Scientist: A histidine on our target, a MarR family protein from Streptomyces, hydrogen-bonds to both a tryptophan and a tyrosine of a 91-residue helical minibinder.

The target is: MTTHESPDPDGRAMGQELSLRVILFHEAVAAHLGLNATEHKILSLIAAEPGVSPGQLVERTGLSNPAITKIVHRLVSLGHVDRRKDGSDGRRYALSVTSTHRRDLARLFAPMAEAMNGLVDGMDDVERAAVTRWLTGTVEILRRSTAELTRLREADGPADRRTD

The starting binder is: GFLKYILKLLRKLHKALYPYRKALIARGKVIAKKDPKKAAELFSLAAETKQMLDQLYWFIMYIKQALEYITGEDDDFAAEDAEMDRNLDDD

Structure prediction before any mutation:
């Protein structure tokens, strides 16, 4: 087999393909749930932090109070989110995803997770060590790169402080 | 198992990427007038990093939810996961 494709020495093509597949899958999940992107984002915030209030959603997203109220109402009406009264006067709400929603979404993703478990189960100790080394090394490289960017920013300072 | 450990490492990667993006933006703003070409490169890399943060978050969360379904076990990363989600919409 001949190919015009060179080796992918820095993994750029592979990373771009993975990114595309994640985006397309994420969009398919939103469509499955009957949600636009903003509604899906609010749902994800609620899923990640059970008990979050509408006021916290306003603060964190910068959307208006009426927009958040409308989105939460729709998520409740579609069966994705529960509201429960919180606080002494009953005017505050704690939000969480419904157990039915969590189960339905997890069932949607179970084949992917099972395939990934199979992939990982097929790895020997050398392969697992290589994945671990790559991930931990990348984290450390990012931490060092962040520190260097911060050092350079501080060394240069705002332009009005330089006389070169 | 090992897949759960990989998810833990992916969470650490996300946690490292977020301040990296902020540092790229902050550095770019400092040098924008003196070296607009380099500043543009830093802003472009920050935009790519933002895309990576979003995609990594969704990847982590989808696999986490599916693993909880398969195993019946919850992991204890709810607060960390909420922080990742909050940080991704922060410009």
């Amino acid at each position: 087999m001949t190919t015009h494709e060179s080796p992918d020495p820095d993994g750029r093509a592979m990373g771009q393909e993975l990114s595309l597949r994640v985006i397309l899958f994420h969009e398919a999940v939103a469509a499955h749930l009957g949600l636009n992107a903003t509604e899906h984002k609010i749902l994800s915030l609620i899923a990640a932090e059970p008990g979050v209030s509408p006021g916290q959603l306003v603060e964190r997203t910068g959307l208006s109070n009426p927009a958040i109220t409308k989105i939460v109402h729709r998520l409740v009406s579609l069966g994705h989110v529960d509201r429960r009264k919180d606080g002494s006067d009953g005017r505050r709400y704690a939000l969480s995803v419904t157990s039915t929603h969590r189960r339905d979404l997890a069932r949607l993703f179970a084949p992917m997770a099972e395939a990934m478990n199979g992939l990982v189960d097929g790895m020997d100790d050398v392969e697992r060590a290589a994945v671990t080394r790559w991930l931990t090394g990348t984290v450390e490289i990012l931490r060092r790169s962040t520190a260097e960017l911060t050092r350079l920013r501080e060394a240069d300072g705002p332009a009005d402080r330089r006389t070169d | 198992g090992f897949l759960k450990y990989i998810l833990k490492l992916l969470r650490k990667l996300h946690k490292a990427l977020y301040p990296y993006r902020k540092a790229l933006i902050a550095r770019g703003k400092v040098i924008a007038k003196k070296d607009p070409k380099k500043a543009a490169e830093l802003f472009s890399l920050a935009a790519e990093t933002k895309q990576m943060l979003d995609q990594l978050y969704w990847f982590i969360m989808y696999i986490k939810q599916a693993l909880e379904y398969i195993t019946g076990e919850d992991d204890d990363f709810a607060a960390e996961d909420a922080e990742m989600d909050r940080n991704l919409d922060d410009d």

Colleague: That is target His26. All structures and binding outcomes here come from computation, not measurement. Each step mutates the working design, the best binder so far, and only improvements carry forward.

Scientist: Binder Tyr20 lies against target Leu142, Ser145 and Leu149, while binder Arg27 forms a salt bridge with target Asp156. Does binding get worse or better with Y20R+R27P?

Colleague: Far worse, most likely. The new arginine only grazes the target, and proline loses the salt bridge, touching just target Arg153. Proline may also distort helix 1, though either mutation could be costly.

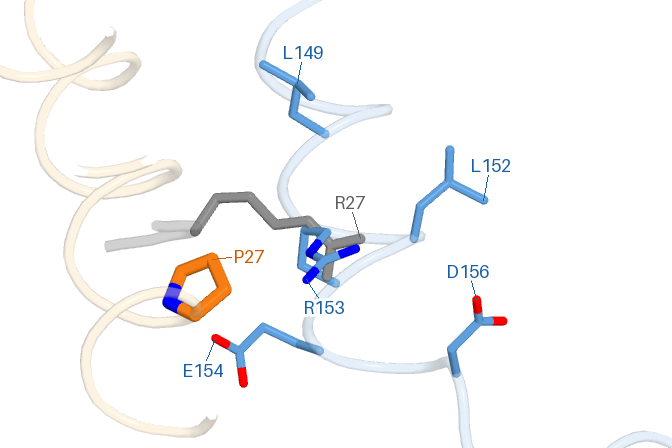
R27P, old side chain gray and new orange, with target Leu149, Leu152, Arg153 and Asp156 in blue. Only one of the repeated predictions is pictured each time, with dashes for its possible hydrogen bonds; a bond that most other predictions lack is treated as absent in the text.

Scientist: Does Y20A+L67T make the binder stickier? It replaces the same tyrosine, plus Leu67, which brushes target Ala113 and Asn117.

Colleague: No, it is predicted to be less sticky. Alanine just reaches target Thr146, and threonine stays marginal. Losing the ring's broad contact is a plausible cause, but it isn't isolated.

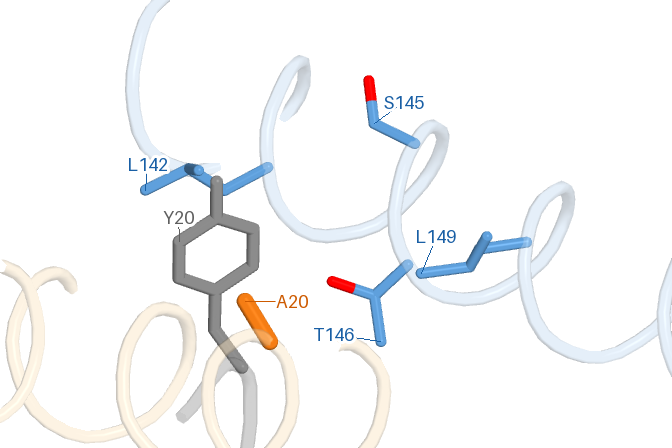
Y20A with target Leu142, Ser145, Thr146 and Leu149.

Scientist: What's the likely effect of R27Y+Q55A? Besides its salt bridge, binder Arg27 touches target Leu149, Leu152 and Arg153. Gln55, in binder helix 2, hydrogen-bonds to target Ser19.

Colleague: Likely a gain in binding, and this becomes the working design. Tyrosine covers the same patch and hydrogen-bonds to target Asp156. Alanine loses its predecessor's bond but still fits against target Ser19, Val22 and Ile23. Both partly nonpolar surfaces may suit less polar partners.

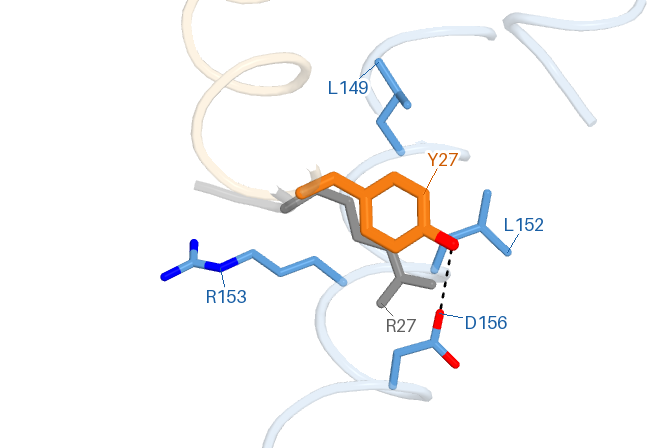
R27Y with target Leu149, Leu152, Arg153 and Asp156.

Scientist: Binder Leu17 contacts target Leu142, and Arg86, in binder helix 3, sits near the like-charged target Arg60. Is L17T+R86D expected to increase affinity?

Colleague: No, no change is expected. Both replacements hardly reach those partners. Relief of repulsion might offset the lost packing.

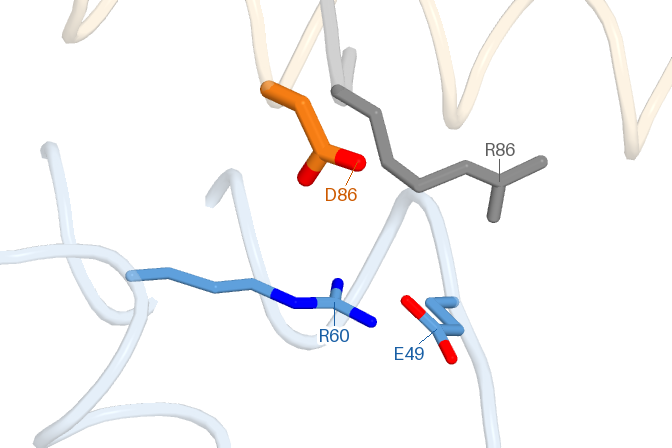
R86D with target Glu49 and Arg60.

Scientist: Binder Phe2 rests on target Val120 and Arg128, while binder Leu45 has no lasting contact. Is binding worse or better with F2Y+L45M?

Colleague: Most likely neither. Tyrosine adds hydrogen bonds to target Thr132 and the Arg128 backbone, and methionine stays off the interface. The new bonds may only repay the cost of taking the hydroxyl out of water.

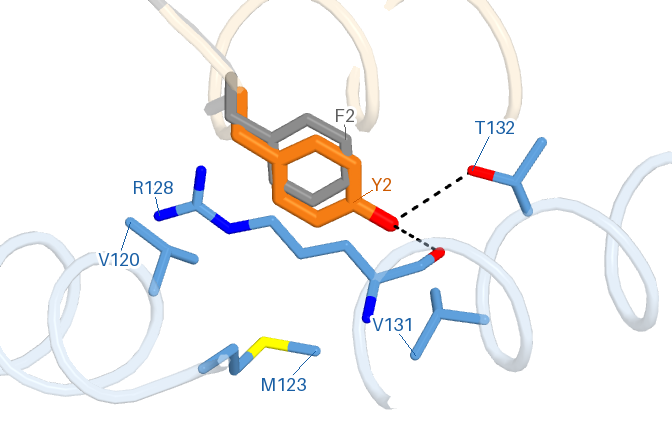
F2Y with target Val120, Arg128 and Thr132.

Scientist: Binder Tyr5 leans on target Thr132, and binder Tyr27 bonds to target Asp156. Does Y5H+Y27K make it stickier?

Colleague: No, about equally sticky in the prediction. Histidine hydrogen-bonds to Thr132, while lysine forms a salt bridge with Asp156 and keeps the neighboring packing. Polar contacts seem to compensate for the rings.

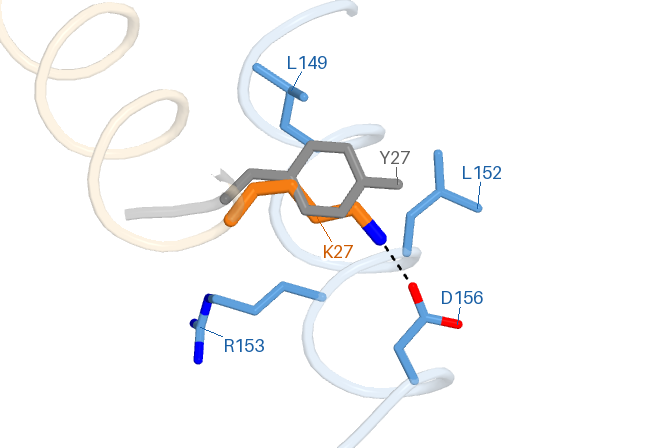
Y27K with target Leu149, Leu152, Arg153 and Asp156.

Scientist: Binder Glu48 pairs with target Arg12, and binder Tyr69 touches target Ala106. What's the likely effect of E48W+Y69F?

Colleague: Likely no real change. Tryptophan trades the salt bridge for contact with target Gln16. Phenylalanine still meets Ala106, suggesting the hydroxyl is dispensable.

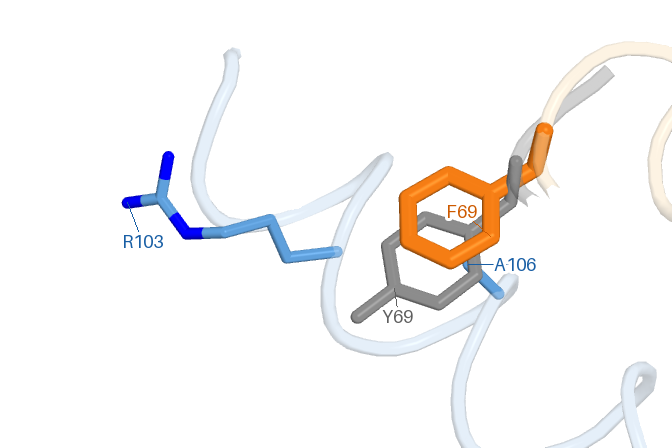
Y69F with target Arg103 and Ala106.

Scientist: Binder Lys12 and Gln51 only skim target Val139 and Ser19, respectively. Should we expect higher affinity from K12E+Q51S?

Colleague: No, expect about the same. Glutamate gains a salt bridge with target Arg143, and serine grazes target Ile23. Water competes for charged groups, which may limit the bridge's value.

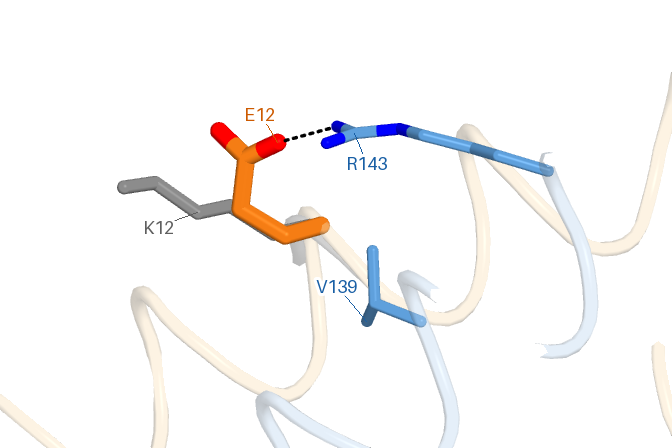
K12E with target Val139 and Arg143.

Scientist: Can you tell me whether binding gets worse or better with L45E+Q51V? Binder Leu45 lacks a regular partner, and binder Gln51 has just that faint contact.

Colleague: Most likely neither. Neither replacement engages the target consistently, so there is probably little to gain or lose.

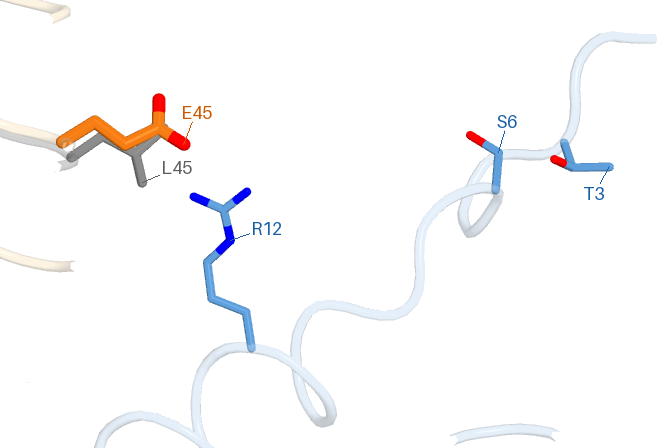
L45E with target Thr3, Ser6 and Arg12.

Scientist: Binder Asp85 touches target Leu45 and Ala48, and binder Asp89 forms a salt bridge with target Lys41. Does D85Q+D89F make it stickier?

Colleague: Yes, it is predicted to be stickier, so both mutations join the working design. Glutamine stays on target Leu45, while phenylalanine spreads across target Lys41, Ile42 and Thr61. Binder Tyr57 also gains a hydrogen bond to target Ser44, and binder Trp58 reaches target His40 and Lys41. Covering lysine's carbon chain and its neighbors may be worth more than pairing with its charge, though glutamine could contribute too.

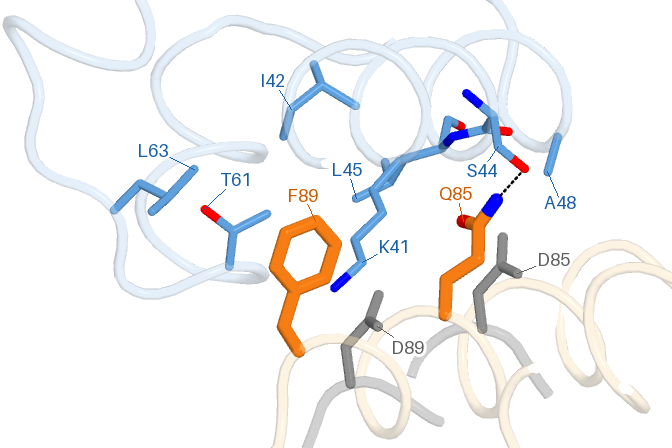
D85Q+D89F with target Lys41, Ile42, Leu45, Ala48 and Thr61.

Scientist: Binder Gln65 meets target Phe109, and binder Gln85 meets target Leu45. What's the likely effect of Q65L+Q85I?

Colleague: Likely no real change. Those contacts persist, and the new leucine also reaches target Leu105. Extra hydrophobicity here apparently adds little.

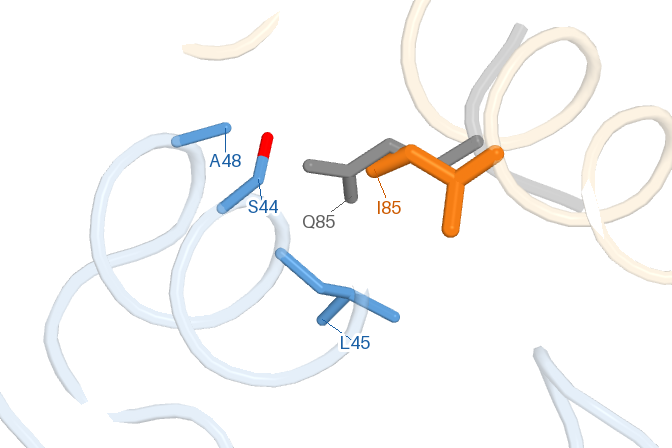
Q85I with target Ser44, Leu45 and Ala48.

Scientist: Binder Leu10 scarcely reaches target Leu135, while binder Phe59 sits against target Leu18 and Val22. Is L10W+F59W expected to increase affinity?

Colleague: No, no change is expected. Binder Trp10 settles on Leu135, and binder Trp59 contacts target Val22, Met112 and Met116. Helix 1 loses contact with target Val131 and Thr138, however, so the bulk may merely redistribute packing.

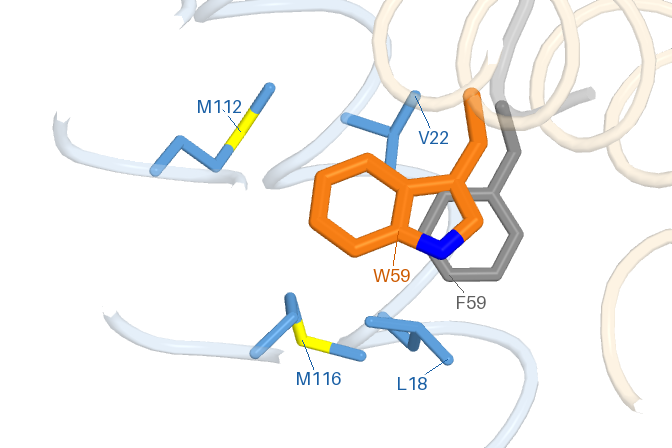
F59W with target Leu18, Val22, Met112 and Met116.

Scientist: Binder Gln85 rests on target Leu45, and binder Arg86 lies against target Arg60. Does binding get worse or better with Q85A+R86Q?

Colleague: Better, most likely, and the working design takes both. Alanine keeps the leucine contact, while glutamine stays against Arg60 and hydrogen-bonds to its backbone. A neutral side chain long enough to reach may suit this positive neighbor, but alanine's share is unresolved.

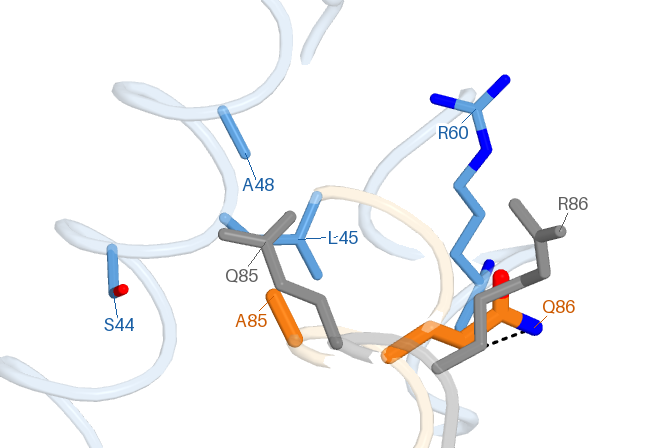
Q85A+R86Q with target Ser44, Leu45, Ala48 and Arg60.

Scientist: Binder Tyr27 now touches target Leu152 and Arg153 and bonds to Asp156, while binder Glu68 brushes target Arg102. Does Y27F+E68D make it stickier?

Colleague: No, about equally sticky as modelled. Phenylalanine keeps Leu152 and Arg153 but loses Asp156, and the new aspartate has no stable partner. Binder Trp58 also loses its hydrogen bond to target His26. Packing at position 27 seems more important than the hydroxyl.

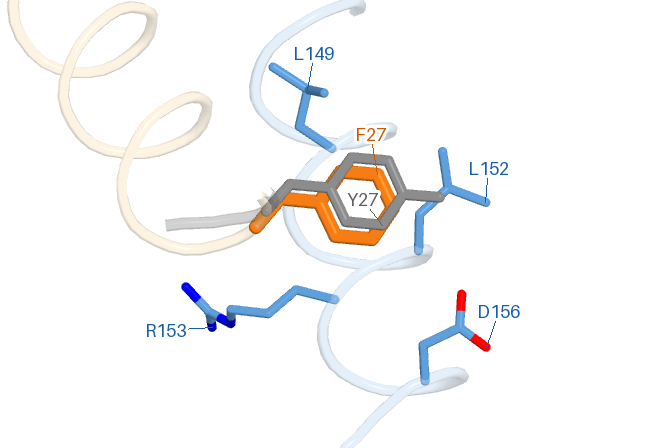
Y27F with target Leu149, Leu152, Arg153 and Asp156.

Scientist: Binder Pro19 grazes target Thr146, and binder Tyr20 covers target Leu142, Ser145 and Leu149. What's the likely effect of P19N+Y20W?

Colleague: Likely no real change. Asparagine remains peripheral. Tryptophan gives up Leu149 but keeps the others and hydrogen-bonds to Ser145, so another aromatic ring seems able to serve here.

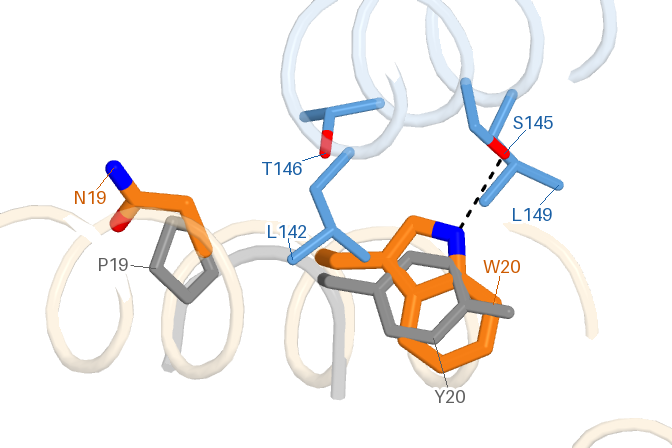
P19N+Y20W with target Leu142, Ser145, Thr146 and Leu149.

Scientist: Binder Phe59 touches target Val22, and binder Phe89 covers target Lys41, Ile42 and Thr61. Is F59Y+F89H expected to increase affinity?

Colleague: No, a decrease is expected. Tyrosine contacts target Leu18 and Val22. Histidine meets target Lys41 and Leu45 but leaves Ile42 and Thr61, and binder Tyr57 loses its hold on target Ser44. Both rings become more polar, and either may suit its greasy surroundings less well.

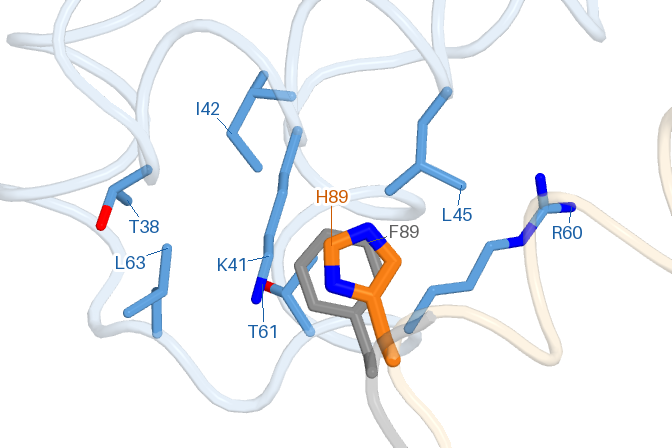
F89H with target Lys41, Ile42, Leu45 and Thr61.

Scientist: Binder Tyr27 hydrogen-bonds to target Asp156, and binder Ala85 touches target Leu45. Is binding worse or better with Y27W+A85L?

Colleague: Worse, most likely. Tryptophan adds target Leu149 but loses the bond, while leucine keeps alanine's partner. Binder Val30, Tyr57 and Trp58 lose packing against target Gly157, Ser44 and His40, respectively. The larger side chains may shift the fit, but isoleucine is tolerated at position 85 in an earlier step, and the contacts don't settle the cause.

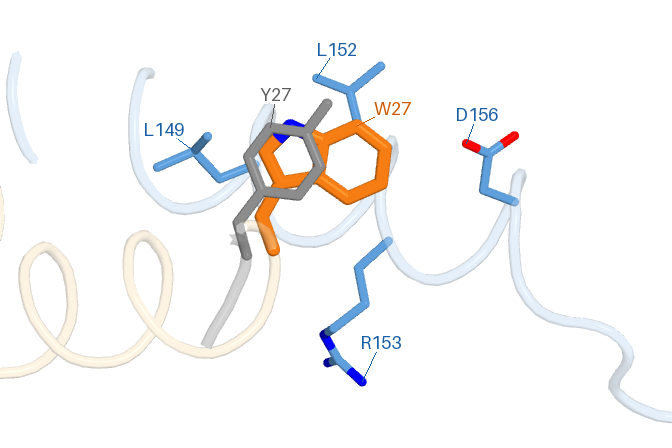
Y27W with target Leu149, Leu152, Arg153 and Asp156.

Scientist: Which design is best overall?

Colleague: The one carrying R27Y+Q55A+D85A+R86Q+D89F relative to the start. It is predicted to bind far better, with a confidently modelled interface.

Its sequence is: GFLKYILKLLRKLHKALYPYRKALIAYGKVIAKKDPKKAAELFSLAAETKQMLDALYWFIMYIKQALEYITGEDDDFAAEDAEMAQNLFDD

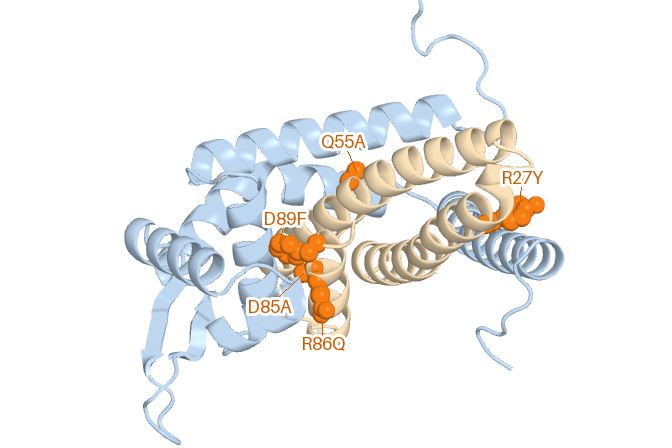
The final complex, with the target pale blue, the binder pale orange and side chains that differ from the start as orange spheres.

Scientist: What does this target want from a binder?

Colleague: The predictions favor broad, mostly nonpolar contact. In binder helix 1, Phe2, Leu9 and Leu13 begin a stripe that continues through an aromatic ring at 20 and a side chain at 27 able to lie along target Leu152 and Arg153. Tyrosine, phenylalanine and lysine all appear to serve at 27. In helix 2, the best design has a small Ala55, with Trp58 and Tyr62 around target His26, though no step varies those rings. In helix 3, the favored set is alanine at 85, neutral glutamine at 86 beside target Arg60, and phenylalanine at 89 over target Lys41 and Ile42.

The predictions argue against removing the ring at 20, putting proline at 27, making both 59 and 89 more polar, or enlarging 27 and 85 together. Those warnings all rest on paired mutations. An added hydrogen bond or salt bridge often leaves predicted binding unchanged, so judge it together with the packing around it.